# Antibody recognition of a bacterial acyl-CoA binding protein

Target, a bacterial acyl-CoA binding protein: MSDSIENNQMELGQIQQDFEQACAKARQLPDVDPSDLLDLYALYKQAVVGDASGPRPGILDLRKQAKFDAWAAIKGMPVTEAMQSYTRRINELIEELYE

Starting antibody Fv: VH: EVQLQQSGAELVKPGASVKLSCTASGFTVTKKYMHWVKQRPEQGLEWIGRINLKRGSIKYDPKFQGKATITADTSSNTAYLQLSSLTSEDTAVYYCARGYFIDYWGQGTTLTVSS VL: DIVLTQSQKFMSTSVGDRVSVTCKASQNVNKYLAWYQQKPGQSPKALIYSASNRHSGVPDRFTGSGSGTDFTLTISNVQSEDLAEYFCQQGLSSPWTFGGGTKLEIK

Folding the sequences together gives this model.
Amino acid sequence: MSDSIENNQMELGQIQQDFEQACAKARQLPDVDPSDLLDLYALYKQAVVGDASGPRPGILDLRKQAKFDAWAAIKGMPVTEAMQSYTRRINELIEELYE
Amino acid sequence: EVQLQQSGAELVKPGASVKLSCTASGFTVTKKYMHWVKQRPEQGLEWIGRINLKRGSIKYDPKFQGKATITADTSSNTAYLQLSSLTSEDTAVYYCARGYFIDYWGQGTTLTVSS
Amino acid sequence: DIVLTQSQKFMSTSVGDRVSVTCKASQNVNKYLAWYQQKPGQSPKALIYSASNRHSGVPDRFTGSGSGTDFTLTISNVQSEDLAEYFCQQGLSSPWTFGGGTKLEIK
Repeated sequence: MSDSIENNQMELGQIQQDFEQACAKARQLPDVDPSDLLDLYALYKQAVVGDASGPRPGILDLRKQAKFDAWAAIKGMPVTEAMQSYTRRINELIEELYE
Repeated sequence: EVQLQQSGAELVKPGASVKLSCTASGFTVTKKYMHWVKQRPEQGLEWIGRINLKRGSIKYDPKFQGKATITADTSSNTAYLQLSSLTSEDTAVYYCARGYFIDYWGQGTTLTVSS
Repeated sequence: DIVLTQSQKFMSTSVGDRVSVTCKASQNVNKYLAWYQQKPGQSPKALIYSASNRHSGVPDRFTGSGSGTDFTLTISNVQSEDLAEYFCQQGLSSPWTFGGGTKLEIK
């Protein structure tokens, strides 16, 4: 196997480590705005589960419906891109609190 | 230089409404979290709520839902607090404040509700 | 609602002393705890954010410490201009809440 395969495995490992650190940071965030929470939820689900599937939740649970819609809106996003976007968004939210 | 200039003291009758203003200079009010805080001598400081128009976010303490309405206007660079159905319990000094981590407070507006 | 308790309503000290103002939260607020100074007849002034970070222009003699539920504002080398009421505030969750305040008297 070539060095480029090892480099890709190391880069993928770093992306996953960064994502896991961002998840840990997210648990310590203060209350953030609902739109940011939906964006983060969608990216997290895409990173961990992949594309949204199954029936859209019914109107009797508007929170679950909004969550599903946000996740479904990014269908097709690669797992590594979802991890990187989640990580970037968490870090941006932290910076905005301290600016 | 950052400043928050609040509107002047108000004397109003019970049952009326009032709209207090907080005009910013040195920054754009709609790009920051802006808070309203009520202060009474015996009840201390009470957070009413906050707005961030850039993020489309408005939050209230449940105690003030239906009582308080927070808005902001980009063209005048001003945040507003409207209080409705005034009672003597609304007599207080009202502050606006800037930032998620609050770093500046306005000078306060004294509201007196008296029959 | 997260209740912040400042158990001492009044404290008396002398210039040059070291004094500690305490704040206890009813729930874990991580480091989302701020301190404000309010001098008589004035609006509050920000001192500390995120438990231990001084705002710009705040003298080094003001130090914030703690995390979770137990927090302290320490004023070293107290000065006469430190005569004020000091409030803690949590910013972890809505509604944001303030402590009841501690009035520092110097004499």

The site combined a target loop, L29 to D33, with neighboring helical residues and the C-terminal stretch E96 to E99. Acidic side chains (D31, D33, D36, E96, E99) lay alongside the less polar P30, L97 and Y98. Residues labeled VH or VL belong to the antibody, and all others to the target; numbering is sequential along each chain.

All structures and outcomes were computed by a predictive model, and none was measured. Each mutant was built on, and compared with, the best design so far, called the incumbent.

## 1. VL Y32L

VL Y32, in CDR-L1, hydrogen-bonded to the Q28 backbone and lay against L29 and P30. According to the structural model, its replacement by leucine greatly decreased binding. The mutant could not be placed reliably on the target. Leucine lacks both the flat ring and the hydroxyl, either of which may have mattered.

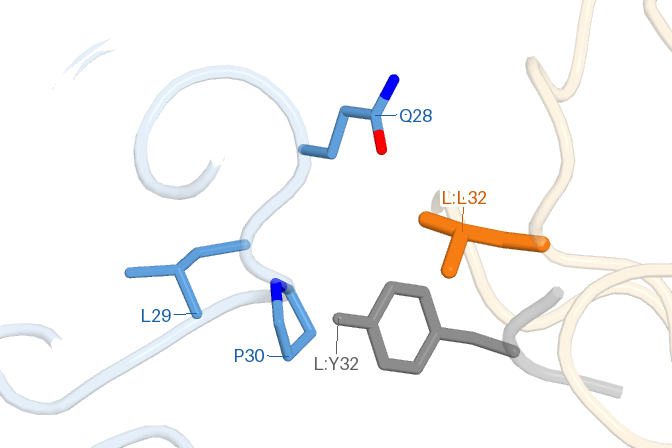
VL Y32L beside Q28, L29 and P30, with the old side chain gray, the new one orange and target residues blue. In every panel, a dashed line is a polar contact in that particular model; the text counts only contacts that most of the models share.

## 2. VH F101W

VH F101, in CDR-H3, rested on L97 and Y98. The tryptophan mutant was predicted to bind about as strongly as the incumbent. The larger ring only grazed L97. Elsewhere, VH Y33 engaged E96 and E99 while VH R55 lost its salt bridge to D36, so gains and losses may have canceled.

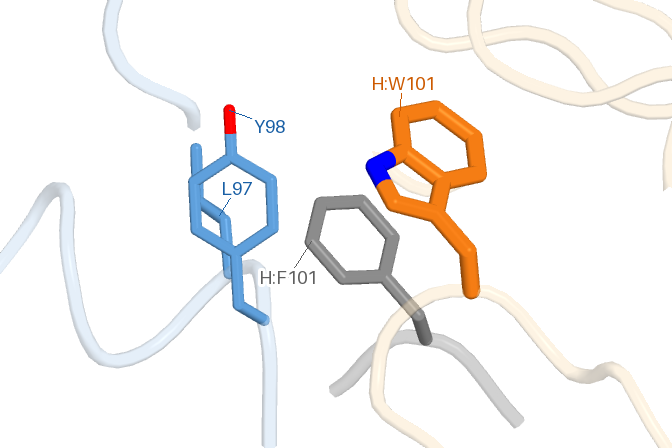
VH F101W with L97 and Y98.

## 3. VH N52Y

VH N52, in CDR-H2, had no persistent contact with the target. Tyrosine seemed, in the model, to enhance affinity, and the mutant became the incumbent. Its ring lay against E96 and it hydrogen-bonded to E99, while VH K32 gained a hydrogen bond to the E99 backbone. The longer side chain probably bridged a gap that asparagine could not.

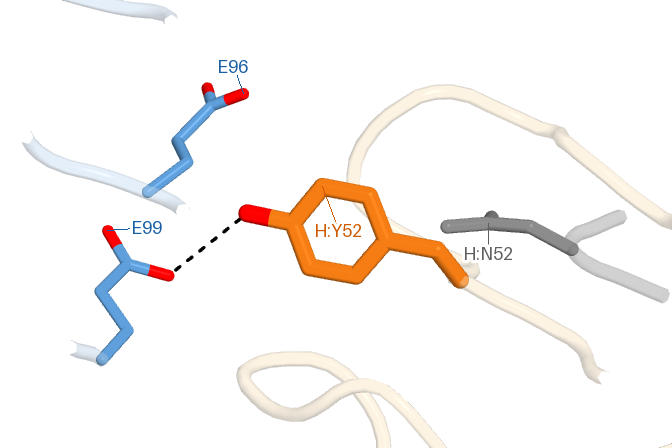
VH N52Y with E96 and E99.

## 4. VH F101G and VL S50V

VH F101 covered L97 and Y98, while VL S50, in CDR-L2, scarcely reached Y98. The double mutant was expected to bind less tightly than the incumbent. Valine packed against Y98, but glycine left little contact with either residue. VH K32, Y52 and K54 also lost interactions with E99, which new contacts elsewhere apparently did not offset. Neither replacement could be blamed individually.

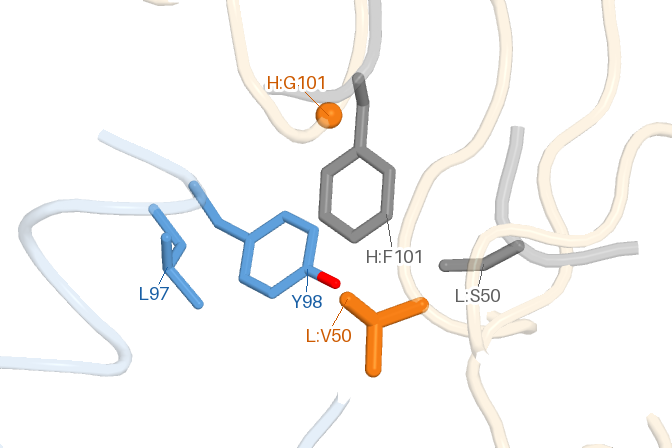
VH F101G and VL S50V with L97 and Y98.

## 5. VH R50K

VH R50, in CDR-H2, only brushed D31 and D33. Compared with the incumbent, the lysine mutant was computed to be roughly equivalent. Lysine made no lasting contact, though VH K59 gained a salt bridge to D33. Exchanging one cation for another at a loosely engaged position evidently cost little.

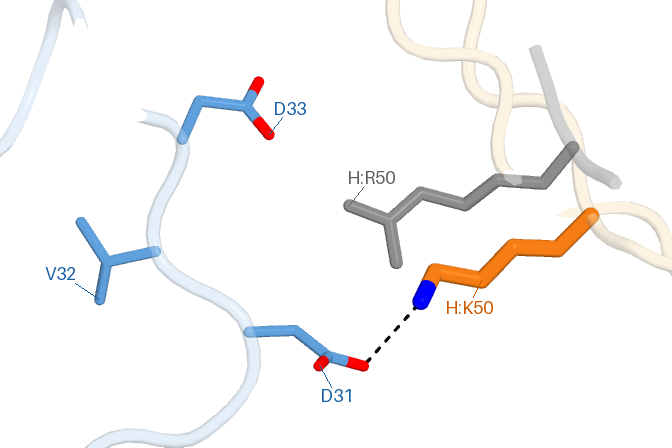
VH R50K with D31, V32 and D33.

## 6. VL N30Y

VL N30, in CDR-L1, made marginal contact with Q28. The predicted outcome of placing tyrosine there was no real change in binding, and the incumbent stayed. The ring did settle against Q28, but this added contact was apparently not enough to matter.

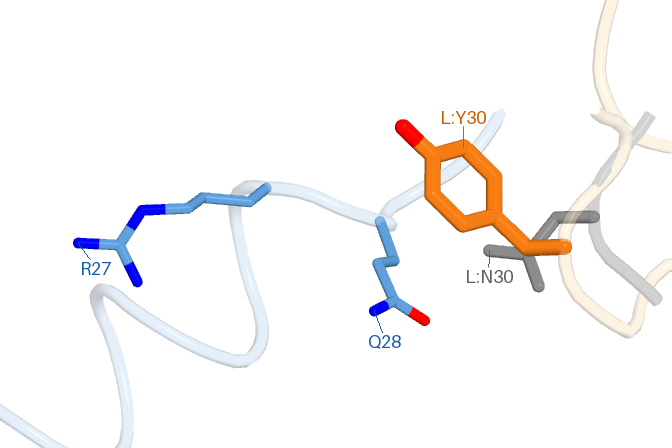
VL N30Y with R27 and Q28.

## 7. VH R55Y

VH R55, in CDR-H2, formed salt bridges with D36 and E96, although it also lay near the like charge of R89. According to the model, tyrosine decreased binding. It hydrogen-bonded to R89 and E96 and packed against E96, but these neutral contacts probably could not repay the loss of two ion pairs.

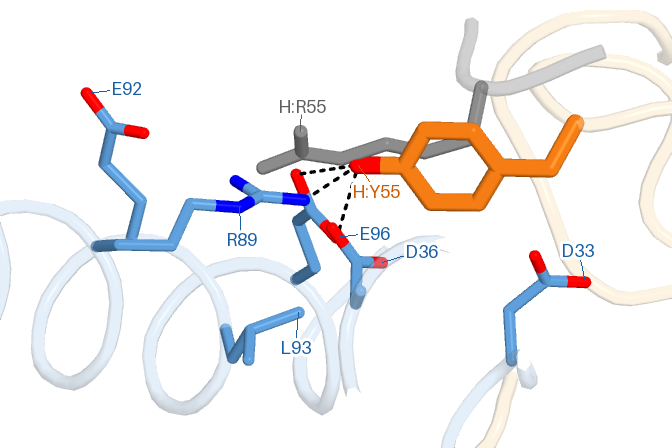
VH R55Y with D36, R89, E96 and their neighbors.

## 8. VL Y32I

Isoleucine replaced the tyrosine that bonded to the Q28 backbone and covered L29 and P30. The mutant was predicted to bind far less strongly than the incumbent. As with leucine, no dependable binding geometry emerged, suggesting that hydrophobicity alone did not meet the needs of this position.

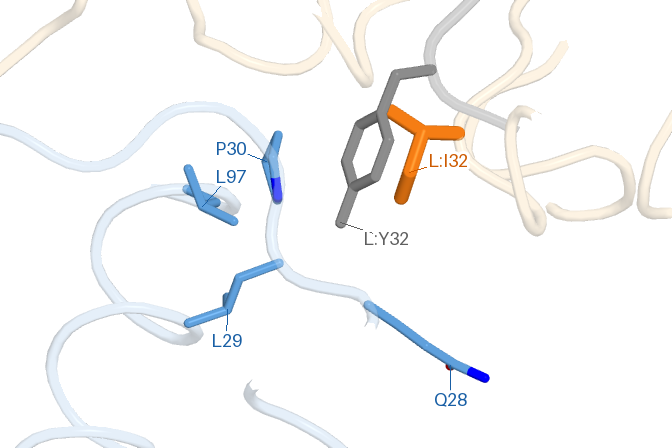
VL Y32I with Q28, L29, P30 and L97.

## 9. VH F101W and VL L92K

VH F101 contacted L97 and Y98; VL L92, in CDR-L3, touched P30 and shared a backbone hydrogen bond with D31. Together, the replacements seemed to enhance modeled affinity, and both were carried forward.

Lysine kept the backbone bond and added a salt bridge to D31, whereas tryptophan only skimmed L97 and Y98. Elsewhere, VH K59 paired with D33, VL Y32 reached L97, and VH Y100 took over from VH K32 in bonding to the E99 backbone. Since VH F101W had been neutral earlier, lysine was the likelier contributor, but it was never tested alone.

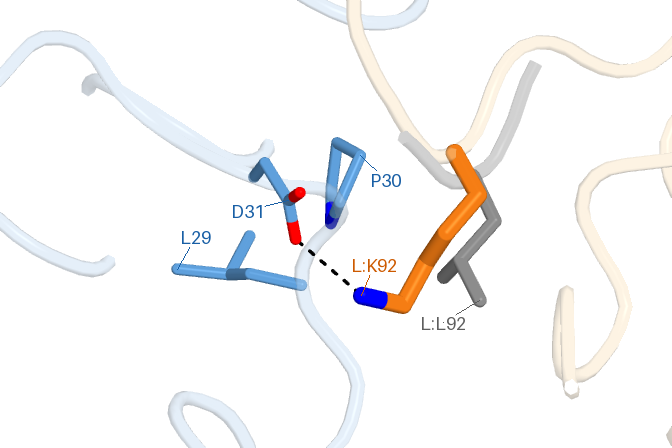
VL L92K with L29, P30 and D31.

## 10. VL G91W

VL G91, in CDR-L3, lay just within reach of P30. Taken alone, the tryptophan mutant was expected to bind far less tightly than the incumbent. The model found no convincing arrangement of the complex. A bulky indole may simply not have fitted where glycine let the target loop approach.

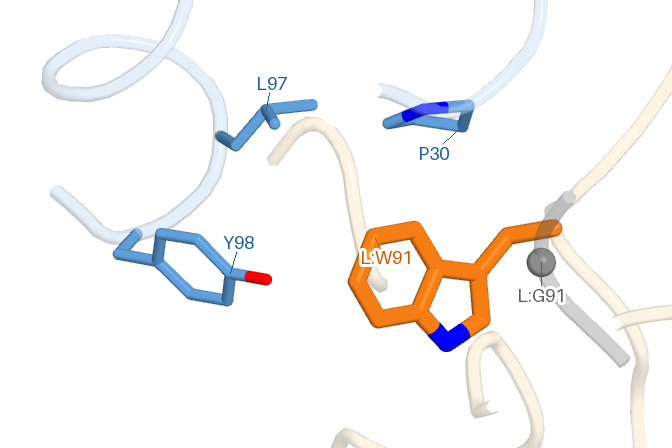
VL G91W with P30, L97 and Y98.

## 11. VH K54T and VL Y32N

VH K54, in CDR-H2, formed a salt bridge with E99. VL Y32 bonded to the Q28 backbone and now packed against Q28, L29, P30 and L97. Set against the incumbent, the double mutant was computed to be far worse. Threonine made no stable contact, and VH Y52 and Y100 lost their hydrogen bonds to E99. Asparagine kept the Q28 bond but packed only against P30. Either replacement could have been responsible.

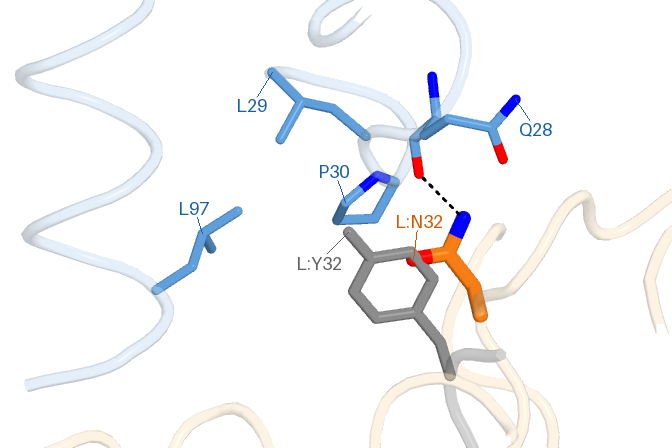
VL Y32N with Q28, L29, P30 and L97.

## 12. VL N30L

In the incumbent, VL N30 lightly touched R27 and L29. The predicted outcome of introducing leucine was a gain in binding, and the mutant became the incumbent. Leucine packed against Q28, and VL K92 gained contact with P30, suggesting a snugger fit along the loop. Tyrosine had also reached Q28, without benefit, so shape or the altered antibody background may have made the difference.

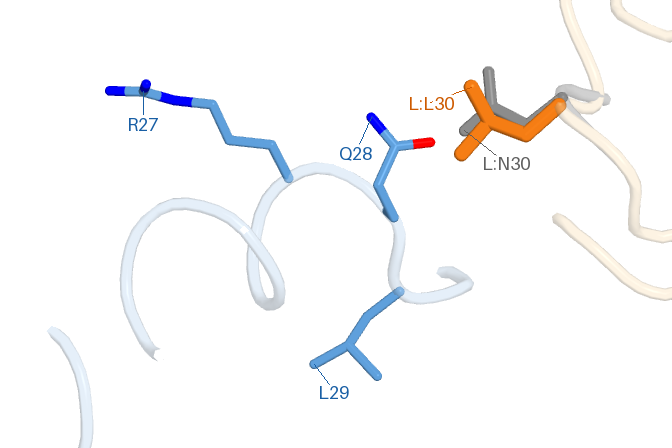
VL N30L with R27, Q28 and L29.

## 13. VH Y33F and VH G99S

VH Y33, in CDR-H1, grazed E96 and E99, and VH G99, in CDR-H3, grazed E99. According to the model, the two replacements left binding essentially unaffected, and neither was kept. Both new residues remained peripheral. The hydrogen bond to the E99 backbone passed from VH Y100 to VH K32, perhaps an even exchange.

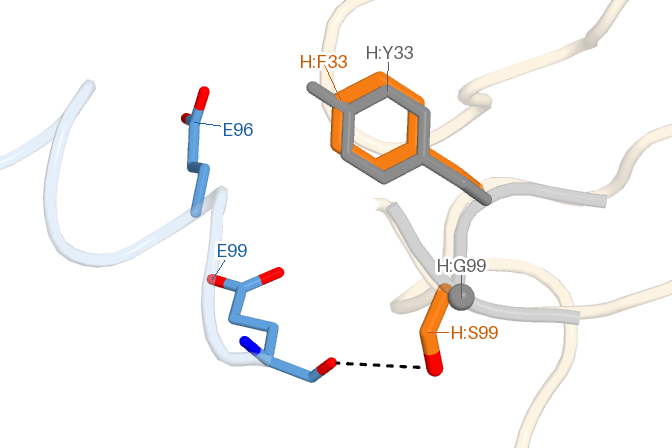
VH Y33F and VH G99S with E96 and E99.

## 14. VL Y32N

Here asparagine alone replaced the tyrosine that spanned Q28, L29, P30 and L97. The mutant was predicted to bind far less strongly than the incumbent. Asparagine retained only the P30 contact, with no hydrogen bond to Q28, and VL K92 lost its packing on P30. This replacement could thus have accounted for the result of mutant 11, leaving the effect of VH K54T unresolved.

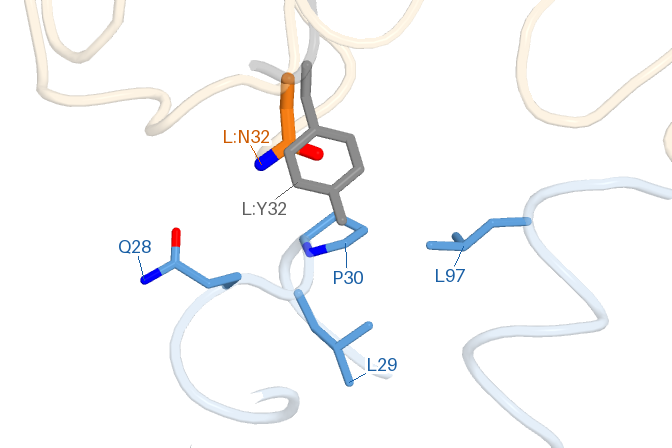
VL Y32N alone, with Q28, L29, P30 and L97.

## 15. VH Y33H

VH Y33 sat at the fringe of E96 and E99. Histidine seemed to leave computed affinity intact, and the incumbent stayed. The smaller ring touched the same glutamates just as lightly, while VH W101 gained contact with Y98. The position appeared to tolerate different rings because it contributed little.

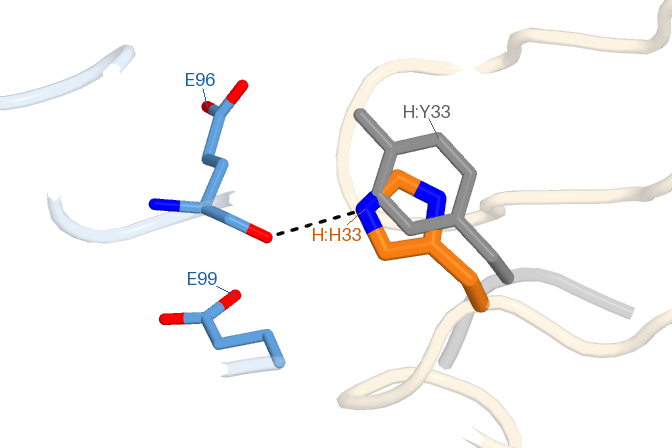
VH Y33H with E96 and E99.

## 16. VL Y32R

Arginine replaced the tyrosine that held the Q28 backbone and lay over L29, P30 and L97. This mutant was expected to bind far less tightly than the incumbent, and no reliable complex was obtained. Although arginine is long and donates hydrogen bonds, its flexible, charged side chain presumably could not stand in for a rigid ring on this largely nonpolar patch.

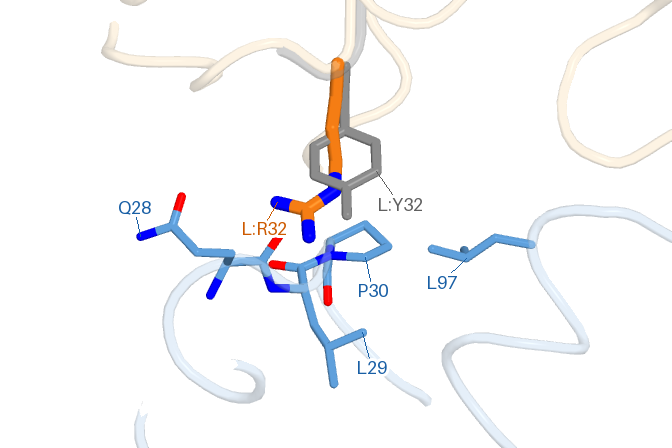
VL Y32R laid onto the earlier design's pose, with Q28, L29, P30 and L97.

## 17. VH K31I

VH K31, in CDR-H1, had only glancing contact with E99. The isoleucine mutant was computed to be about equivalent to the incumbent and was not retained. Isoleucine was equally remote from E99. A positive charge without a close partner apparently added little, even facing an acidic site.

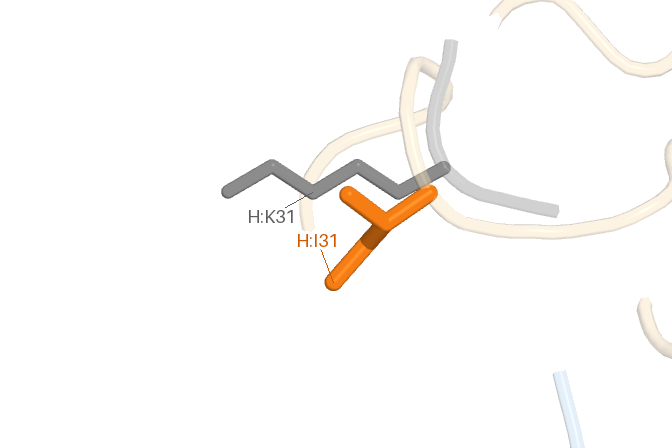
VH K31I, with no target residue near enough to be drawn.

## 18. VH R55K

VH R55 paired with D36 and E96, packed against E96 and lay close to R89. The predicted outcome of exchanging it for lysine was no real change in binding, so arginine stayed. Lysine preserved both salt bridges and the packing, and no longer crowded R89. Read alongside the tyrosine mutant, this suggested that charge mattered more than the particular cation.

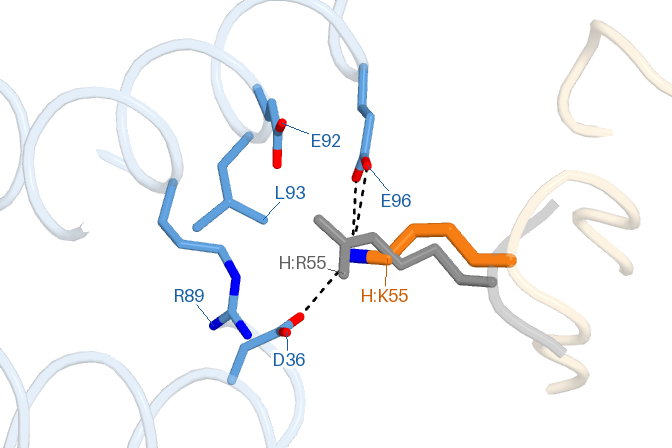
VH R55K with D36, R89, E96 and their neighbors.

## The resulting design and the preferences of the site

The best design carried VH N52Y, VH F101W, VL N30L and VL L92K. It was predicted to bind far better than the starting antibody, with moderate confidence in the modeled interface.

Final sequence: VH: EVQLQQSGAELVKPGASVKLSCTASGFTVTKKYMHWVKQRPEQGLEWIGRIYLKRGSIKYDPKFQGKATITADTSSNTAYLQLSSLTSEDTAVYYCARGYWIDYWGQGTTLTVSS VL: DIVLTQSQKFMSTSVGDRVSVTCKASQNVLKYLAWYQQKPGQSPKALIYSASNRHSGVPDRFTGSGSGTDFTLTISNVQSEDLAEYFCQQGKSSPWTFGGGTKLEIK

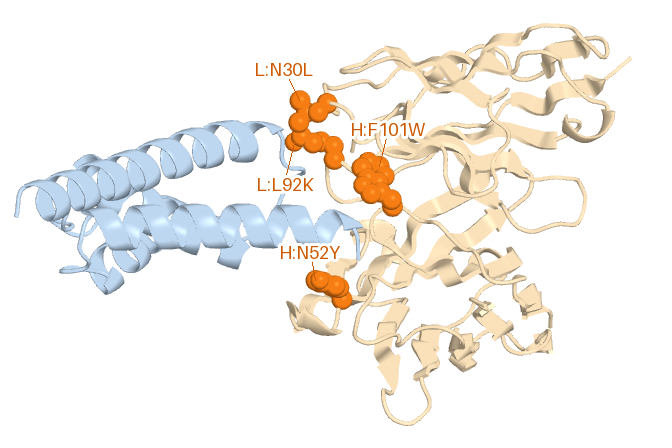
The final complex, with the target pale blue, the antibody pale orange and side chains that differ from the start as orange spheres.

Above all, the predictions favored tyrosine at VL 32, covering Q28, L29, P30 and L97 and bonding to the Q28 backbone. VH Y100 also lay against P30 and L97, though it was never varied. Improvements came with leucine at VL 30 against Q28, and with tyrosine at VH 52 reaching E96 and E99.

Around these contacts, the model favored cations placed directly against carboxylates: arginine or lysine at VH 55 for D36 and E96, and probably lysine at VL 92 for D31. VH R50 and K59 paired with D33, and VH K54 with E99, although their individual value was not established. VH 101 accepted phenylalanine or tryptophan, and VH 31 and 33 tolerated the changes tried.

The predictions argued against aliphatic, small polar or cationic replacements at VL 32, a bulky residue in place of VL G91, loss of the charge at VH 55, and the combination of VH F101G with VL S50V.